Target, ribonuclease VapC: MILVDTSVWIDHLRIEDRTLAGLLNSGVVICHPFIIGEIALGSLRNRRRVIDALQGLASLPSVDDATVLSFIEQLGLGGRGIGYVDAHLMTAAAKTAGTTIWTRDRRLRNVAHELSLATPDNLLT

Starting antibody Fv, numbered sequentially along each chain: VH: QVQLVQSGAEVKKPGASVKVSCETSGYTFTDYAISWVRQAPGHGLEWMGWIIPLFGFTNYAQKLQGRVTMTTDTSTSTAYMELRSLRSDDTAVYYCARIFIGRSQFEYWGQGTLVTVSS VL: DIQMTQSPSSVSASVGDRVTITCRASQGISNLLAWFQHKPGKAPKLLIYAASKLASGVPSRFSGSGSGTDFTLTISSLQPEDFATYYCQQYGSARFTFGQGTRLEIK

Predicted structure:
């Protein structure tokens, strides 16, 4: 399963991303409540349809803050320029076998790659 | 006070599997990761992988993908490394070590477990 | 995976000599490099982490330097107990790699 980060969703909502559309059709995309929350804070056309569509996807469970803080400490993520929502997404992906993260945020992508959580490029063709 | 005690030496035939245990004490098991490192006779140290007990999150050396499984039992504070489809070049001393992955601080090691693979 | 290349493969030296071992990474790893000493029949021993920081209980004759791709371990005055094989190890990636090792033999 591929957890598609907010950065990729925002780009897709502006101009259709053919790779993401293909992944959605293949049923391999998984979402997270915090991604929906971040998208909901943006300026959306057809807001109700967008949120309903995202809520219709399979979703990773939220991970409690204590577990996320332990993940940050164990993997040395402090000072890497990633946000707390990013840490939540990485922790959720790491706890869920077969889940990788696709992002266009350079800092999150670098950390995800270092942790072997980044979606392989051959799946993003 | 921190101790990692490994299971005893094993002799295996090619094609078999081996499971080495690493029982920890003197610290909170779920606060740290466990890494496995081996050394074949006449060869250097080879990193095999690590596991974070709190998450069950693992990462393995590319060479060993598909043949190795690392697990833990938090009720006994014990880590396990299983290597399948054994070959003669898997003959080595296998070590566990307590680490923080982002700091790579291999300060506490098990005593080593010799695994011999012979026909 | 990040390849680690040590030089030399072996060195023969006398007690009191200054010994330098180098390690080169195939890509930048910042200061995320450790050095280990390994003697036959014993577990490896951490000497240096973060390229230059001494681990607990390590004699001050050991020092490390470097950043990026090129790193050095120095023993300023070789002692008889320093006969061992030395390894660098990168942790700039979650998939760690060791150098091939440098065997230090005392004449």
């Amino acid at each position: 399963m591929i957890l598609v980060d907010t950065s990729v969703w925002i780009d897709h909502l502006r101009i259709e991303d053919r790779t993401l559309a293909g992944l959605l059709n293949s049923g391999v995309v998984i979402c997270h409540p915090f991604i929906i929350g971040e998208i909901a804070l943006g300026s959306l056309r057809n807001r109700r349809r967008v949120i309903d569509a995202l809520q219709g996807l399979a979703s990773l469970p939220s991970v409690d803050d204590a577990t996320v803080l332990s993940f940050i400490e164990q993997l040395g993520l402090g000072g890497r320029g990633i946000g707390y929502v990013d840490a939540h997404l990485m922790t959720a992906a790491a706890k869920t076998a077969g889940t990788t993260i696709w992002t266009r945020d350079r800092r999150l992508r670098n950390v995800a790659h270092e942790l072997s959580l980044a979606t392989p490029d051959n799946l993003l063709t | 006070q921190v101790q990692l005690v490994q299971s005893g030496a094993e002799v295996k035939k090619p094609g078999a599997s081996v499971k080495v245990s690493c029982e920890t004490s003197g610290y909170t098991f779920t606060d740290y990761a466990i890494s496995w490192v081996r050394q074949a006779p006449g060869h250097g140290l080879e990193w095999m992988g690590w596991i974070i007990p709190l998450f069950g999150f693992t990462n393995y050396a590319q060479k060993l993908q598909g043949r190795v499984t690392m697990t833990t039992d938090t009720s006994t504070s014990t880590a396990y490394m299983e290597l399948r489809s054994l070959r003669s070049d898997d003959t080595a001393v296998y070590y566990c070590a307590r680490i923080f992955i982002g700091r790579s601080q291999f300060e506490y090691w098990g005593q080593g477990t010799l695994v011999t693979v012979s026909s | 995976d990040i390849q680690m290349t040590q030089s030399p493969s072996s060195v023969s030296a006398s007690v009191g000599d200054r010994v330098t071992i180098t390690c080169r990474a195939s890509q930048g790893i910042s200061n995320l490099l450790a050095w280990f000493q390994h003697k036959p029949g014993k577990a490896p021993k951490l000497l240096i982490y973060a390229a230059s920081k001494l681990a607990s209980g390590v004699p001050s004759r050991f020092s490390g330097s470097g950043s990026g791709t090129d790193f050095t371990l120095t023993i300023s005055s070789l002692q008889p107990e320093d006969f061992a094989t030395y390894y660098c190890q990168q942790y700039g990636s979650a998939r760690f790699t060791f150098g091939q090792g440098t065997r230090l033999e005392i004449k």

All structures and outcomes here are computational predictions, judged at the binding interface, and none is measured.

## Mutant 1

Heavy-chain L54I/F100W is predicted to bind more weakly than the starting design, which remains the reference. L54 in CDR-H2 only grazes target S70, while F100 in CDR-H3 rests against target Q74. The mutant cannot be placed reliably, so its contacts cannot show which swap is responsible.

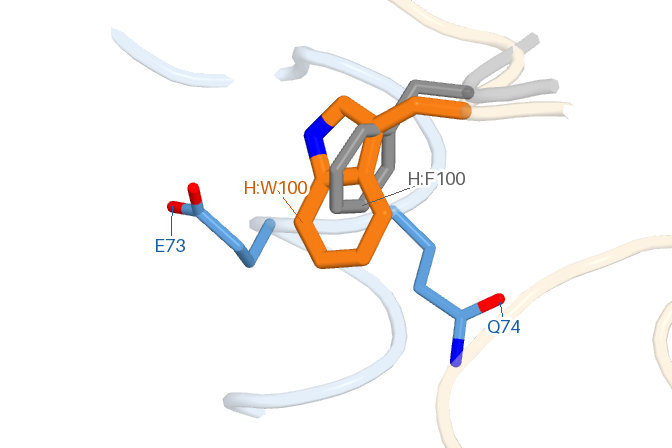
Heavy-chain F100W near target E73 and Q74, with the old side chain gray, the new one orange and target residues blue. Only one of the repeated predictions is pictured each time, with dashes for its possible hydrogen bonds; the description keeps to bonds found in a majority of the models.

## Mutant 2

Heavy-chain L54E is predicted to improve binding and becomes the reference. Where leucine hardly reaches target S70, glutamate hydrogen-bonds to it. A carboxylate is a good partner for a serine hydroxyl, which likely explains the gain.

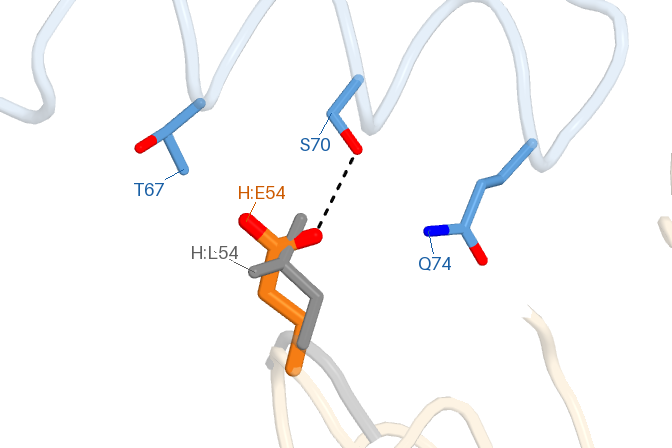
Heavy-chain L54E with target T67, S70 and Q74.

## Mutant 3

Heavy-chain F57H ranks higher and is carried forward. Phenylalanine lies against target F71, L75, A94, L115 and L117. Histidine retains the packing on A94 and L117 and hydrogen-bonds to the L115 backbone. Heavy-chain N59 shifts its own bond from that backbone to target E114's, and light-chain A94 loses its packing on target L115. The polar ring seems to gain more from hydrogen bonding than it gives up in hydrophobic contact.

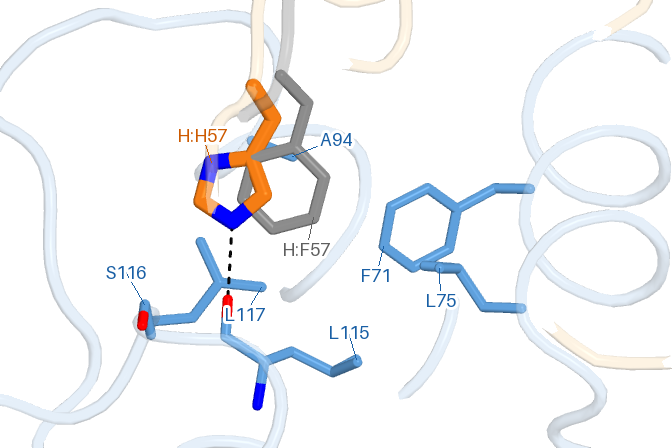
Heavy-chain F57H among target F71, L75, A94, L115, S116 and L117.

## Mutant 4

Light-chain A94Q is predicted to weaken binding sharply and is dropped. This CDR-L3 alanine sits against target E114 and hydrogen-bonds to it through its own backbone. The glutamine mutant has no dependable pose; the longer side chain may lack room among its present neighbours.

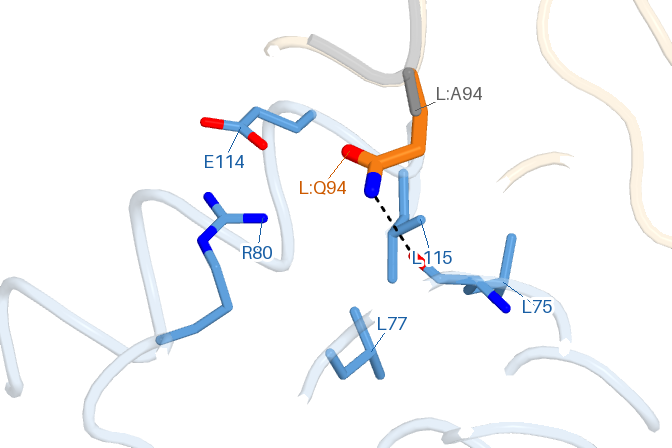
Light-chain A94Q near target L75, L77, R80, E114 and L115.

## Mutant 5

Heavy-chain F55S/F100R ranks far lower, and the reference stands. F55 covers target T67, F71, T91 and K95, while F100 lies on target E73 and Q74. No trustworthy pose emerges. Losing two aromatic packing surfaces is a plausible cause, though their shares cannot be separated.

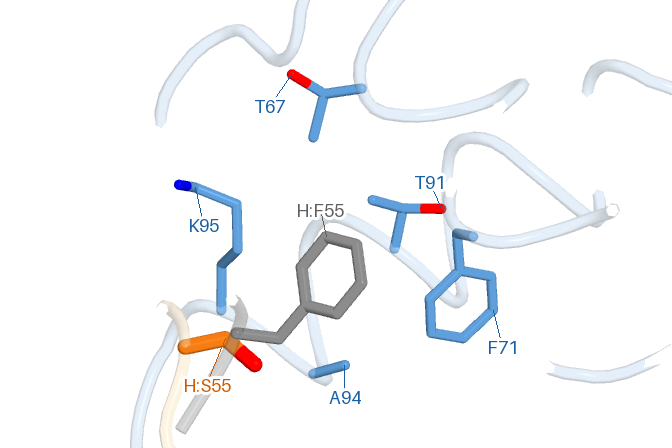
Heavy-chain F55S laid onto the earlier design's pose, with target T67, F71, T91, A94 and K95.

## Mutant 6

Heavy-chain T58A/Q105T is predicted to bind more tightly and becomes the reference. Position 58 only skims target S116 after the swap, and 105 has no stable contact either way. Elsewhere in the heavy chain, E54 gains a hydrogen bond to target Q74, D31 and I52 lose contacts with that residue, and N59 loses its bond to target S116. These mixed changes do not clearly explain the gain.

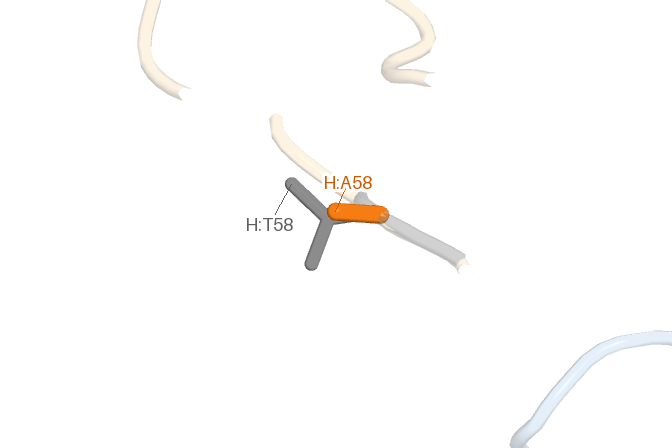
Heavy-chain T58A, with no target residue close enough to draw.

## Mutant 7

Heavy-chain D31S/I52L with light-chain R95K is predicted to strengthen binding, and all three swaps are kept. Position 31 stays marginal. L52 packs on target Q74 as well as L75, which isoleucine already reaches. Light-chain K95 hydrogen-bonds to target S116, whereas arginine only brushes target E114. Heavy-chain N59 also regains its bond to S116, and F55 adds packing on target S70. The extra contacts probably help, but no single swap can be credited.

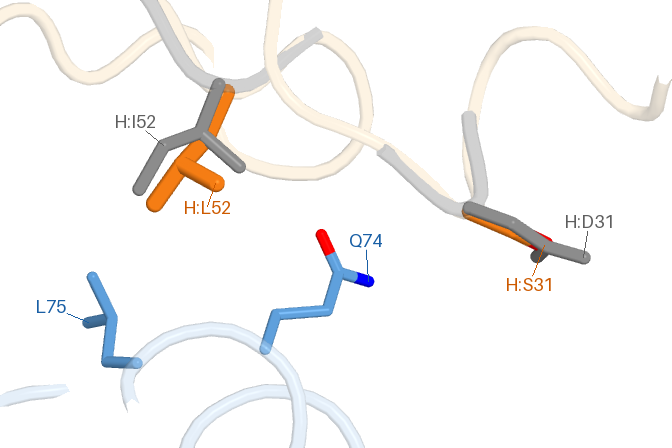
Heavy-chain I52L and D31S with target Q74 and L75.

## Mutant 8

Heavy-chain I101V/S104L with light-chain G92Y is predicted to impair binding and is set aside. V101 still packs on target L75 and adds a backbone-to-backbone hydrogen bond with target Q74. Position 104 remains without a stable contact, and light-chain 92 stays on the fringe of target E114. Light-chain A94 loses its backbone bond to E114, which may contribute.

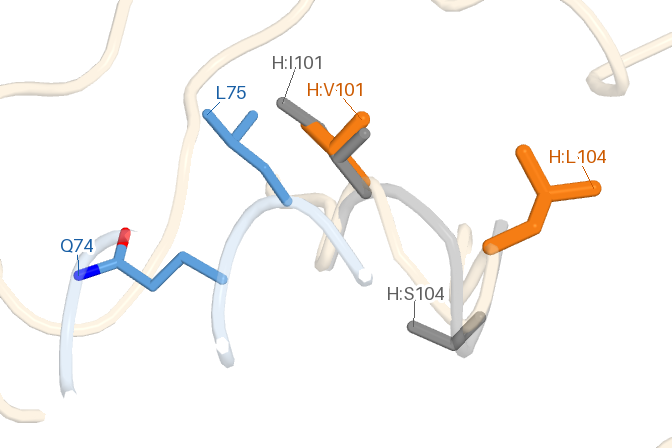
Heavy-chain I101V and S104L with target Q74 and L75.

## Mutant 9

Heavy-chain Y32H leaves predicted binding about the same, so the reference keeps tyrosine. Either ring makes only glancing contact with target Q74, suggesting that this CDR-H1 side chain contributes little directly.

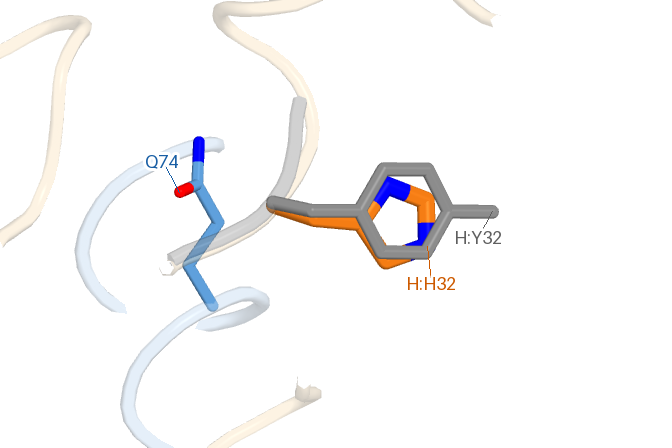
Heavy-chain Y32H beside target Q74.

## Mutant 10

Heavy-chain E54V with light-chain A94F is predicted to bind far more weakly and is discarded. Valine cannot make glutamate's hydrogen bonds to target S70 and Q74. Phenylalanine spreads across target L75, L77, R80, E114 and L115, but the backbone bond from position 94 to E114 disappears. The added packing apparently cannot offset the lost bonds, and the ring itself may fit poorly.

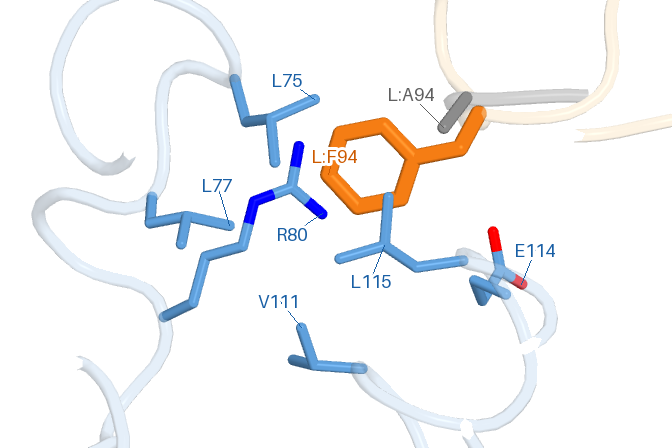
Light-chain A94F among target L75, L77, R80, V111, E114 and L115.

## Mutant 11

Light-chain S93T/A94Q ranks lower, leaving the reference unchanged. Position 93 hardly meets target E114 with either side chain. Q94 hydrogen-bonds to the backbone of target L75 and packs on target E114 and L115, but lacks alanine's backbone bond to E114. Reaching L75 may come at the cost of the loop's seating.

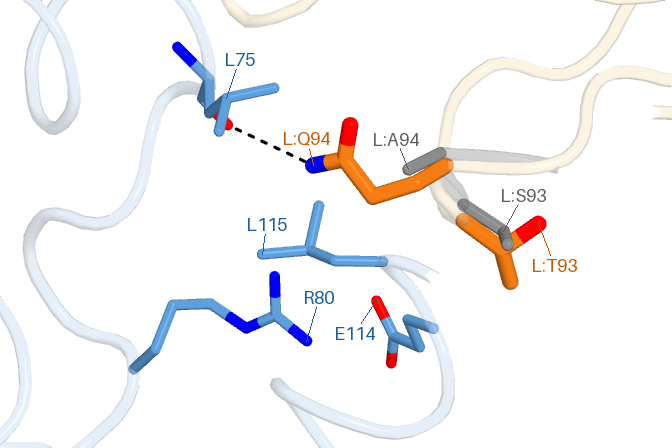
Light-chain S93T/A94Q with target L75, R80, E114 and L115.

## Mutant 12

Heavy-chain W50F with light-chain A94Q is predicted to improve binding and becomes the reference. W50 packs on target L75 and L115, the smaller F50 on L75 alone. Q94 now packs on target E114 and L115 and bonds to the L75 backbone while keeping its own backbone bond to E114. Light-chain K95 gains packing on E114. Heavy-chain I101 gains a backbone bond with target Q74, though L52 loses its packing there.

Both earlier Q94 mutants carry W50 and rank lower, so the smaller ring plausibly makes room for glutamine. W50F is not tested alone, however.

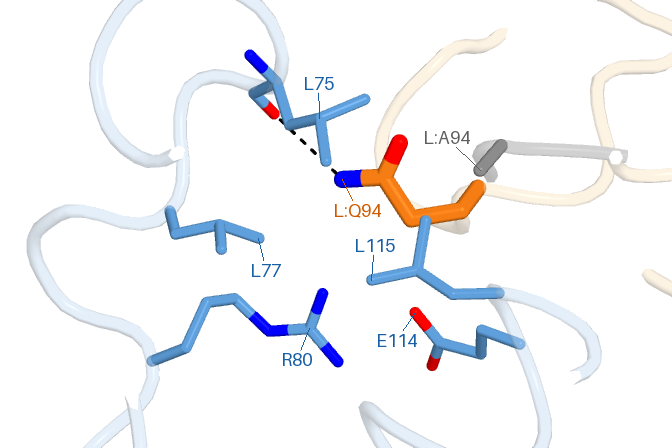
Light-chain A94Q with target L75, L77, R80, E114 and L115.

## Mutant 13

Heavy-chain I101V with light-chain G92Y/S93T is predicted to weaken binding and is not kept. V101 and T93 preserve the earlier contacts, Y92 loses glycine's faint touch on target R80, and heavy-chain G102 gains a backbone bond with target Q74. The contacts do not account for the decline. Mutant 8 shares I101V and G92Y, casting suspicion on one or both.

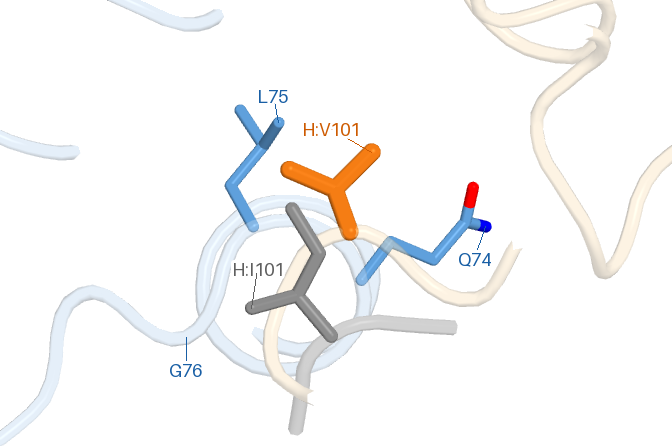
Heavy-chain I101V with target Q74, L75 and G76.

## Mutant 14

Heavy-chain E54L ranks lower, so glutamate stays. The hydrogen bonds to target S70 and Q74 give way to passing contacts with target T67, S70 and K95, although light-chain Q94 adds packing on target L75. This mirrors mutant 2 and supports a preference for hydrogen bonding here.

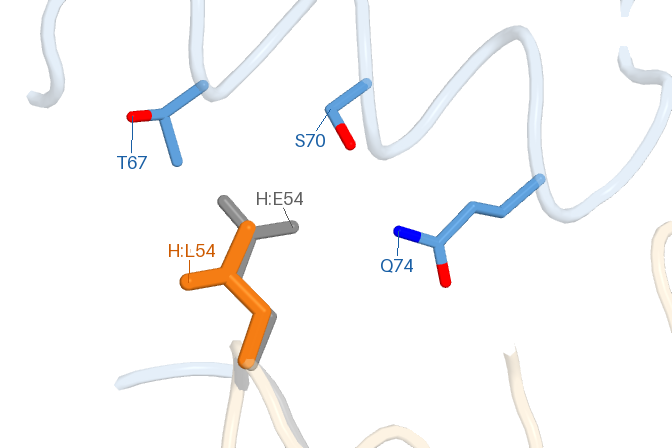
Heavy-chain E54L with target T67, S70 and Q74.

## Mutant 15

Light-chain S93T makes no appreciable difference to predicted binding, and the reference retains serine. Both residues pack on target E114, so the extra methyl seems tolerated and is unlikely by itself to explain mutant 13.

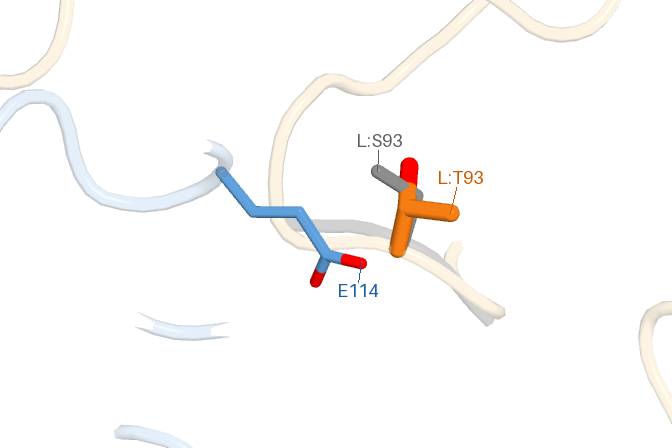
Light-chain S93T beside target E114.

## Design and interface

Mutant 12 is the best overall, ranking far higher than the start, with a confidently predicted interface. It carries heavy-chain D31S/W50F/I52L/L54E/F57H/T58A/Q105T and light-chain A94Q/R95K.

Final sequence: VH: QVQLVQSGAEVKKPGASVKVSCETSGYTFTSYAISWVRQAPGHGLEWMGFILPEFGHANYAQKLQGRVTMTTDTSTSTAYMELRSLRSDDTAVYYCARIFIGRSTFEYWGQGTLVTVSS VL: DIQMTQSPSSVSASVGDRVTITCRASQGISNLLAWFQHKPGKAPKLLIYAASKLASGVPSRFSGSGSGTDFTLTISSLQPEDFATYYCQQYGSQKFTFGQGTRLEIK

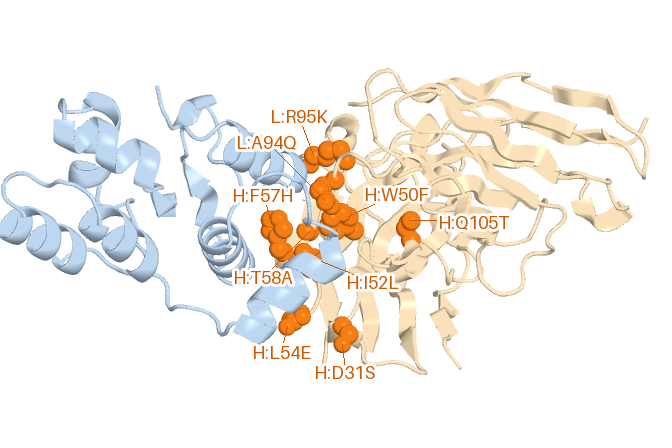
The final complex, with the target pale blue, the binder pale orange and side chains that differ from the start as orange spheres.

The predictions favor hydrophobic packing bordered by hydrogen bonds. Heavy-chain F50, L52 and I101 gather on target L75, F55 covers target T67, F71, T91, A94 and K95, and F100 lies on target E73 and Q74, whose backbones pair with CDR-H3.

Around this core, polar side chains are favored: heavy-chain E54 for target S70 and Q74, H57 for the target L115 backbone, and N59 and light-chain K95 for target S116. Light-chain Q94 reaches the target L75 backbone, but is favored only alongside heavy-chain F50.

The predictions argue against aliphatic residues at heavy-chain 54, enlarging light-chain 94 while heavy-chain W50 remains, and losing position 94's backbone bond to target E114. Replacing heavy-chain F55 or F100, or pairing heavy-chain I101V with light-chain G92Y, also looks unfavorable, though that evidence comes only from combined swaps.